# Mutational analysis of an antibody Fv designed against a regulator of ribonuclease activity B domain

The target was a regulator of ribonuclease activity B domain-containing protein from Pseudomonadota: MAVLDVLIATAVSDTDLLRKLDAQGDRFSVPRDVEFLLKSPSADKATVVADFINDHQYGVAIAQGSEDSPSVLVVVNMAIEQHAIQSVSGFMACVCELFGLDYDGWGCVVQAART

The starting binder was an antibody Fv: VH: EVQLVESGGGLVQPGGSLRLSCAASGFFVRSSYINWVRQAPGKGLEWVGEIQDRANDGTTHYAESVKGRFTISRDDSKNSLYLQMNSLKTEDTAVYYCARFFLWVSVEDGAGYGLDPWGQGTTVTVSS VL: DIVMTQTPLSLSVTPGQPASISCKSSQSFSHSNAEIYFNWVLQKPGQSPQRLIYEVSKRDSGVPDRFSGSGSGTDFTLKISRVEAEDVGVYYCMQNLGFPTFGQGTKLEIK

Predicted complex (target, then binder):
């Protein structure tokens, strides 16, 4: 798959998630922990990528999973306005392409207005 | 793979105390709402309480039947949360589950809401 | 608290026949984004609960297409078009508009 196709698919997926969050009344400006999942072909690659992310403070990263299904879980405390979340999500997709991982996307808890 | 594992159940006398643990893997507990749900023998599911994510300062809420007796806490360094149960009554006898409430959307699988995953449960018996 | 009322509480079905479970909520899911707060949960014998249907009608990963959910407002239905032996267990509706509450459960058995 060409790198451009991956990045376009990522941006479409991010927009779709933002639309779902908006429909739930999410206040995008409220910082929350956002979790990003990077699936790895090996535990060694997961460790290298986790260390890279931690060393440069792109987020808090943990290499995890079994030998058959290694991954990197990255947490970033951030607001999710479109520019912010798409830039960070796109970075995770790029890191995955550069290191040979598969980017699985992100999730968080809805931050709706209080009643 | 996201997973929750409960532990710490056992036999206790009425009026006693017990602390349950819930250990998470595949996600950070501070980033989710985690709920305790219990099931008395032969009965249905009953919500016990919640601990909210870090964005909401780990705010806790409890069912009326346990308010004032049960306390939920979280240890982010161990990726775990706890249910401290005090002044236990025979009606607190149940299997206790922890379950995650989290909005996750992956490129491959689409969106999922509600309580998922659930742990395997840990049994608490309160008997004189 | 929002009360969820299931009917029937017990259901005995010949394999291959349909089954239908109703859930009524004491509070309406009247606005369009309220649907994310309605789930069906299945507890198979000897197992912990697991999510079956989310957003009223969407099947969770690995759930066969013989399961379908529908409803709006206060009235929700879970249908199984052809019951199989692996479908035995207790089915709960669940809401999270407020703090989570569950229906009483419907025990599905094979005749």
């Amino acid at each position: 798959m060409a790198v451009l196709d991956v990045l376009i698919a990522t941006a479409v997926s991010d927009t779709d998630l933002l639309r779902k969050l908006d429909a739930q009344g999410d206040r995008f400006s409220v910082p929350r922990d956002v979790e990003f999942l990077l699936k790895s072909p090996s535990a060694d690659k997961a460790t290298v990528v986790a260390d890279f992310i931690n060393d440069h403070q792109y987020g808090v990263a943990i290499a995890q999973g079994s030998e058959d299904s290694p991954s990197v879980l990255v947490v970033v405390n951030m607001a999710i306005e479109q520019h912010a979340i798409q830039s960070v999500s796109g970075f995770m997709a790029c890191v995955c392409e550069l290191f040979g991982l598969d980017y699985d996307g992100w999730g968080c808890v809805v931050q709706a207005a209080r009643t | 793979e996201v997973q929750l594992v409960e532990s710490g159940g056992g036999l206790v006398q009425p009026g006693g105390s017990l602390r349950l643990s819930c250990a998470a893997s595949g996600f950070f507990v501070r980033s989710s709402y985690i709920n305790w749900v219990r099931q008395a023998p032969g009965k249905g599911l009953e919500w016990v309480g919640e601990i909210q994510d870090r964005a909401n300062d780990g705010t806790t809420h409890y069912a009326e039947s346990v308010k004032g007796r049960f306390t939920i806490s979280r240890d982010d360094s161990k990726n775990s949360l706890y249910l401290q149960m005090n002044s236990l009554k025979t009606e607190d006898t149940a299997v206790y589950y922890c379950a995650r409430f989290f909005l996750w959307v992956s490129v491959e699988d689409g969106a999922g809401y509600g309580l998922d995953p659930w742990g395997q449960g840990t049994t608490v018996t309160v008997s004189s | 608290d929002i009360v969820m009322t299931q009917t029937p509480l017990s259901l005995s079905v010949t394999p291959g026949q349909p089954a239908s479970i109703s859930c009524k909520s004491s509070q309406s899911f009247s606005h369009s984004n309220a649907e994310i707060y309605f789930n069906w949960v299945l507890q198979k014998p000897g197992q912990s609960p697991q999510r079956l249907i989310y957003e009223v009608s969407k099947r969770d990963s690995g759930v066969p297409d013989r399961f379908s959910g529908s409803g709006s407002g206060t009235d929700f239905t879970l249908k199984i078009s052809r019951v199989e032996a692996e479908d035995v267990g207790v089915y709960y509706c669940m809401q999270n508009l407020g703090f989570p509450t569950f229906g009483q459960g419907t025990k599905l058995e094979i005749k």

Binder residues carry the prefix H: (heavy chain) or L: (light chain), target residues carry none, and numbering is sequential along each chain. All structures and outcomes were computational predictions, untested by experiment.

The site spanned several strands and a neighboring helix. CDR-H3 paired with the backbone of the Asp104–Cys108 strand and reached helical Leu17 and Leu21. CDR-H1 covered Ile62 and Val75, heavy-chain arginines formed salt bridges with Asp33 and Glu35, and CDR-H2 met Gln111 and Arg114. CDR-L1 rested against Ala23 and Gln24.

(1) The combination of H:F28L, H:N56G and H:S106D was predicted to be neutral. Leucine preserved the phenylalanine's contacts with Ile62 and Val75. Glycine gave up the hydrogen bonds from H:Asn56 to Gln111 and Arg114, and H:Asp106 placed a negative charge near Asp104, although the similar repulsion from H:Glu108 disappeared. These effects may have been small or offsetting. The starting design remained the parent sequence.

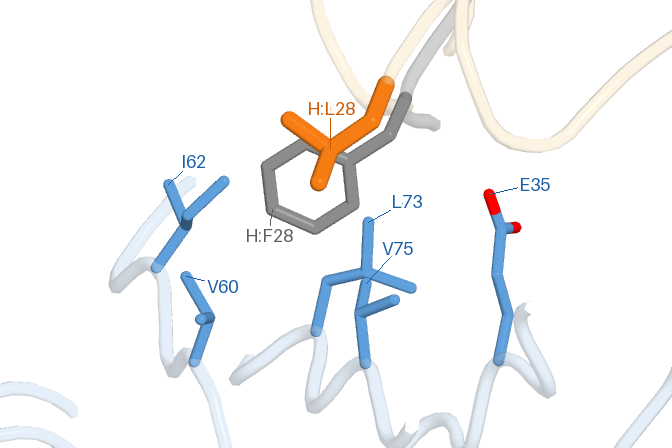
H:F28L beside Ile62 and Val75, with the old side chain gray, the new one orange and target residues blue. Throughout, dashed lines are the polar contacts of just the one model drawn; the text follows the consensus of the predictions, so the two can differ.

(2) H:G26Q with H:D53N was computed to be strongly unfavorable. In the parent sequence, H:Gly26 grazed Gln64 and Leu73, and H:Asp53 hydrogen-bonded to Gln111. Replacing glycine restricts the backbone, and replacing aspartate with asparagine removes a charge, but the mutant could not be placed reliably on the target, leaving the cause unresolved.

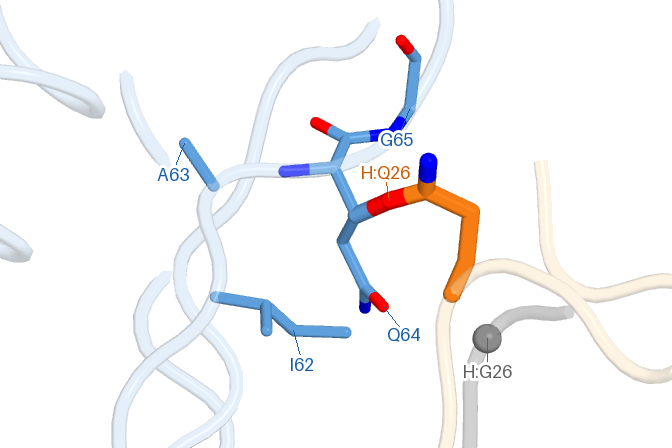
H:G26Q with target residues Ile62 through Gly65.

(3) Together, H:N56L and H:F102M were predicted to diminish binding sharply. No dependable complex emerged. Leucine could not reproduce the hydrogen bonds of H:Asn56, but neither could the glycine tolerated in mutant 1. Suspicion therefore fell on leucine's bulk or on losing the H:Phe102 ring, which had lain across Glu35, Gly107, Cys108 and Val109.

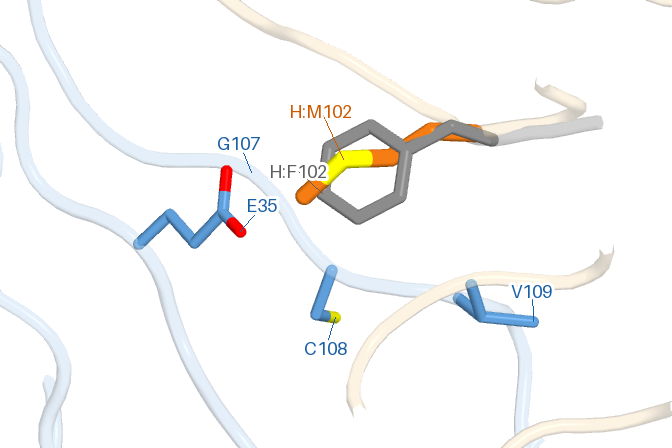
H:F102M with Glu35, Gly107, Cys108 and Val109.

(4) The mutant carrying H:F27K and H:F28L was computed to be highly unfavorable, and its binding geometry was uncertain. Because leucine had already been accommodated against Ile62 and Val75, lysine was the likelier cause. H:Phe27 had only brushed Glu35 and Leu73, so its ring may have served mainly to support CDR-H1.

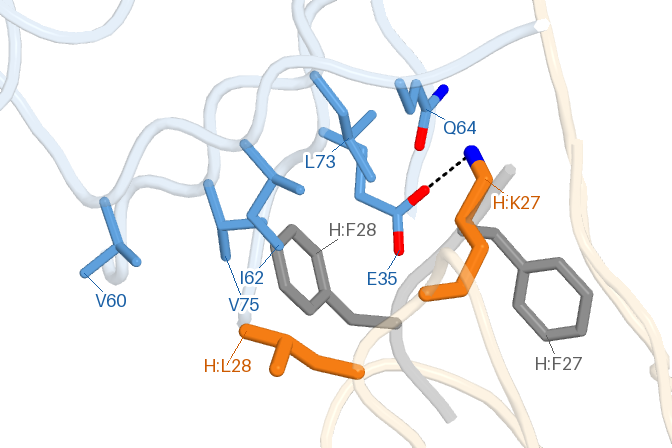
H:F27K and H:F28L with Glu35, Ile62, Leu73 and Val75.

(5) Pairing H:F28L with H:V105N was predicted to boost binding greatly. Asparagine kept the valine's contact with Leu17 and added hydrogen bonds to the side chain and backbone of Ser13, while its main chain paired with Trp106. H:Leu28 left Ile62, stayed on Val75 and made a backbone hydrogen bond to Glu35; H:Ser31 lost its contacts with Asp33. Linking the target's helix and strand through H:Asn105 plausibly contributed, although neither mutation was tried alone. This mutant became the parent sequence.

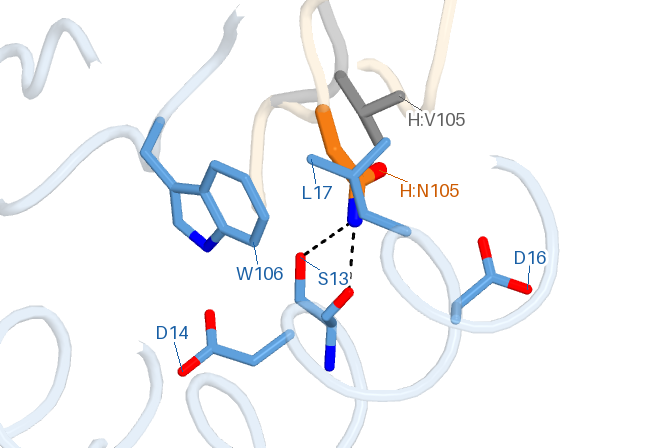
H:V105N with Ser13, Leu17 and Trp106.

(6) The reversion H:L28F, combined with H:F101R, was predicted to be deleterious. The contacts did not explain this: phenylalanine kept the backbone bond to Glu35 and covered Ile62, Leu73 and Val75, while H:Trp104 gained a hydrogen bond to Asp104. H:Arg101, like its predecessor, only skimmed Val109, though its charge may have been poorly accommodated within the binder.

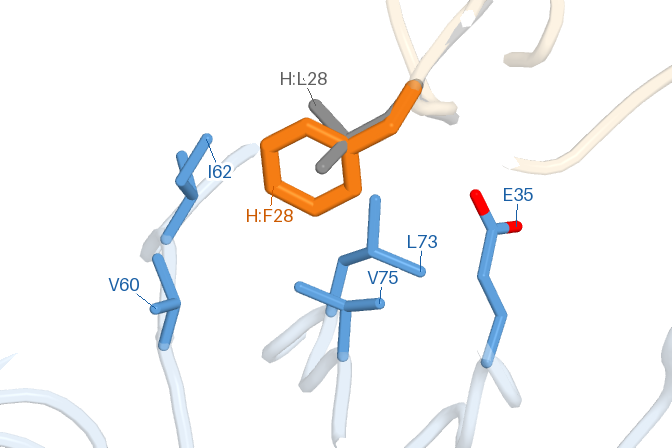
H:L28F with Glu35, Ile62, Leu73 and Val75.

(7) Introducing H:R54K, H:S106N and H:E108N was computed to be unfavorable. Lysine, though still positive, did not maintain the arginine's salt bridge with Asp33. H:Asn108 removed a repulsion with Asp104 but also the salt bridge to Lys39, whereas H:Asn106 preserved the serine's hydrogen bond to Asp104. The lost ion pairs were a plausible cost.

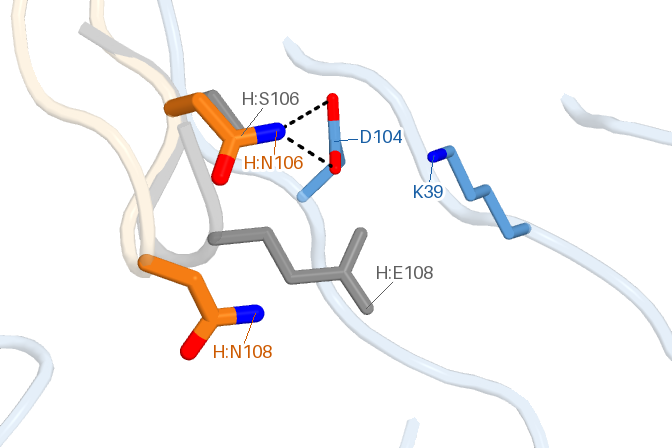
H:S106N and H:E108N with Lys39 and Asp104.

(8) The light-chain mutations L:N33G and L:N96S were predicted to be beneficial. L:Asn33 had rested on Ala23, whereas glycine made a backbone hydrogen bond to Gln24, perhaps through its greater conformational freedom. Position L:96 had no stable target contact in either form. Elsewhere, H:Tyr113 gained a hydrogen bond to the Val110 backbone, and H:Glu108 lost its salt bridge to Lys39, which thus appeared dispensable. Both mutations were carried forward.

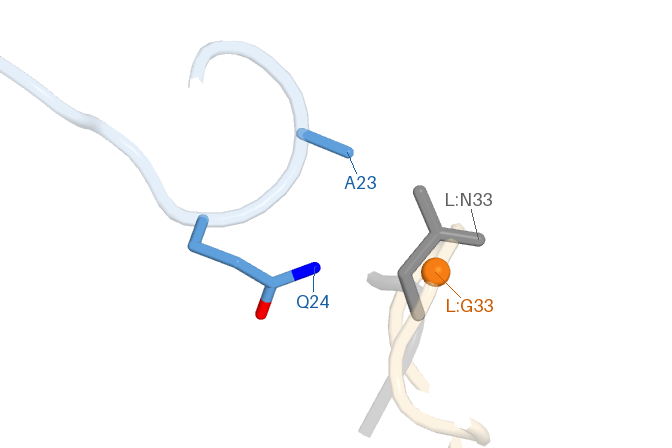
L:N33G with Ala23 and Gln24.

(9) H:Q52E, H:D57G and L:P100V were together predicted to diminish binding. None of these positions engaged the target steadily before or after mutation, and the contacts offered no explanation. Adding a glycine and removing a proline may have loosened the loops.

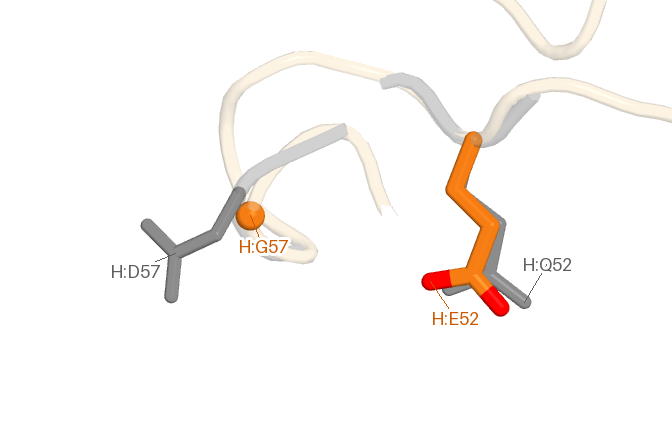
H:Q52E and H:D57G, with no target residue near enough to be drawn.

(10) Combining H:F102L with H:D109N was predicted to be severely deleterious. Phenylalanine had covered Glu35, Gly107 and Cys108, but leucine scarcely reached Glu35, which also lost its hydrogen bonds with H:Leu28 and H:Ser31. Position H:109 made no lasting target contact. Taken with mutant 3, this suggested that a flat aromatic ring suited the backbone surface left exposed at Gly107 better than an aliphatic side chain did.

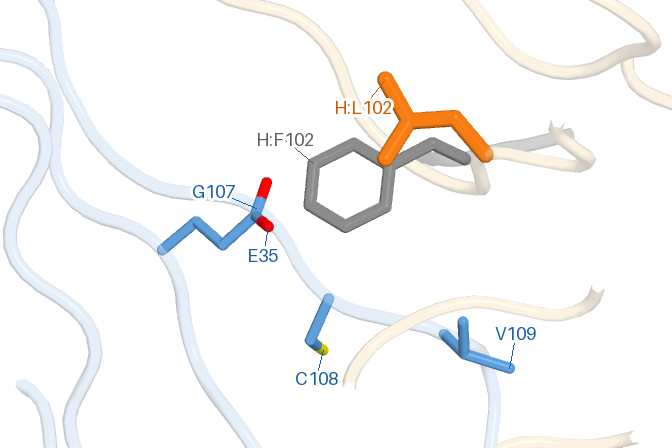
H:F102L with Glu35, Gly107, Cys108 and Val109.

(11) H:F27D with H:R30I was computed to be very unfavorable, and no reliable binding mode was found. Isoleucine could not replace the salt bridge from H:Arg30 to Asp33, and aspartate would have introduced a negative charge near Glu35. As in mutant 4, exchanging H:Phe27 for a charged residue may also have disturbed the loop.

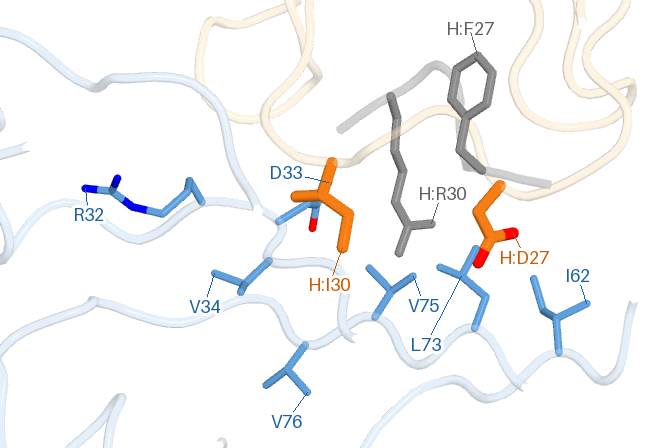
H:F27D and H:R30I overlaid on the pose of the parent sequence, with Asp33, Ile62 and Leu73.

(12) The set H:N56D, H:S106V and H:Y113F was predicted to diminish binding greatly. Each mutation removed a side-chain hydrogen-bond donor. H:Asp56 lost the bond to Gln111, H:Val106 the bond to Asp104, and H:Phe113 the bond to the Val110 backbone, although its ring stayed against Val110. Since mutant 1 had tolerated other replacements at H:56 and H:106, the penalty may have been cumulative or specific to these side chains.

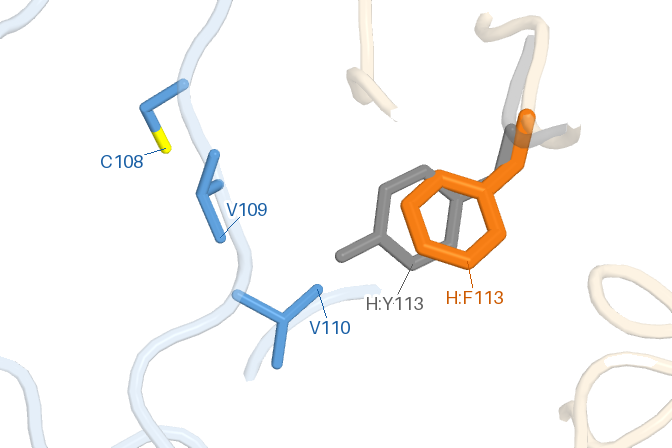
H:Y113F with Cys108, Val109 and Val110.

(13) The reversion H:N105V, together with L:H31D, was computed to be unfavorable. Valine retained the Leu17 contact and the main-chain pairing with Trp106 but lost the hydrogen bonds to Ser13, consistent with a preference for asparagine here. However, L:Asp31 also lost the histidine's hydrogen bond to Gln24, so either mutation could have been responsible.

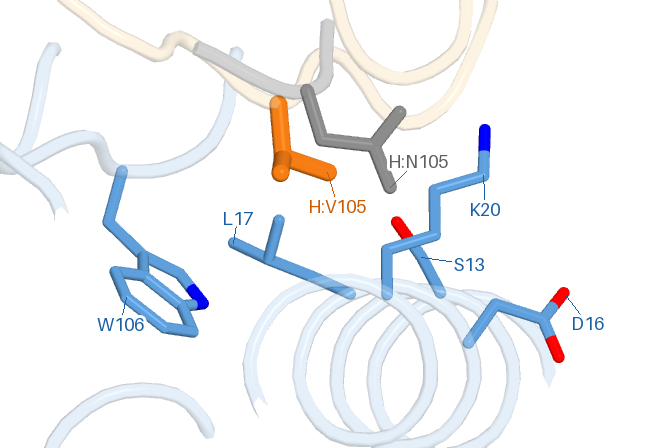
H:N105V with Ser13, Leu17 and Trp106.

(14) Jointly, H:Y33I, H:I34M and H:F101L were predicted to boost binding. Isoleucine took the tyrosine's place against Val109, H:Leu101 lightly touched Arg114 as well as Val109, and position H:34 remained without steady target contact. Elsewhere, H:Glu50 gained a salt bridge with Arg114, H:Asp53 met Val109 and H:Leu103 met Val110. Smaller side chains may have let this target loop settle closer, outweighing the lost hydrogen bonds from H:Asn105 to the Ser13 backbone and from H:Ser106 to Asp104. All three mutations were retained.

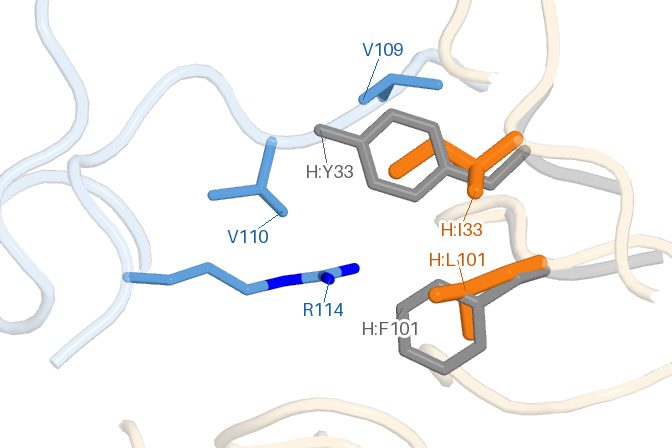
H:Y33I and H:F101L with Val109, Val110 and Arg114.

Mutant 14 was the best design overall and was predicted to bind far better than the starting Fv. It carried H:F28L, H:Y33I, H:I34M, H:F101L, H:V105N, L:N33G and L:N96S: VH: EVQLVESGGGLVQPGGSLRLSCAASGFLVRSSIMNWVRQAPGKGLEWVGEIQDRANDGTTHYAESVKGRFTISRDDSKNSLYLQMNSLKTEDTAVYYCARLFLWNSVEDGAGYGLDPWGQGTTVTVSS VL: DIVMTQTPLSLSVTPGQPASISCKSSQSFSHSGAEIYFNWVLQKPGQSPQRLIYEVSKRDSGVPDRFSGSGSGTDFTLKISRVEAEDVGVYYCMQSLGFPTFGQGTKLEIK

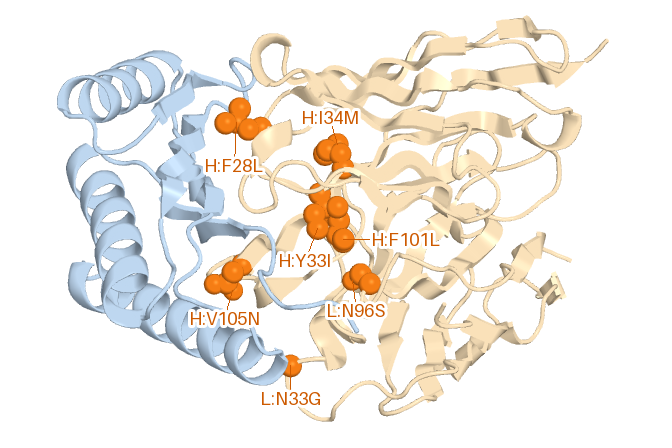
The final complex, with the target pale blue, the binder pale orange and side chains that differ from the start as orange spheres.

Overall, the predictions favored a CDR-H3 whose backbone paired with Asp104, Trp106 and Cys108. This loop carried an aromatic ring at H:102 over Gly107, hydrophobic side chains at H:103, H:104 and H:107, and an asparagine at H:105 able to reach Ser13 while touching Leu17. Around it, the favored designs kept arginines at H:30, H:54 and H:100 against acidic Asp33 and Glu35, a hydrophobic H:28 on Val75, and hydrogen-bond partners for Gln24 and Gln111. Smaller hydrophobic residues at H:33 and H:101 and glycine at L:33 accompanied further gains. Although every mutation was assessed in combination, the predictions argued against charges at H:27 or H:101, aliphatic replacements for H:Phe102, loss of the arginines facing Asp33, and removal of several interface hydrogen-bond donors at once.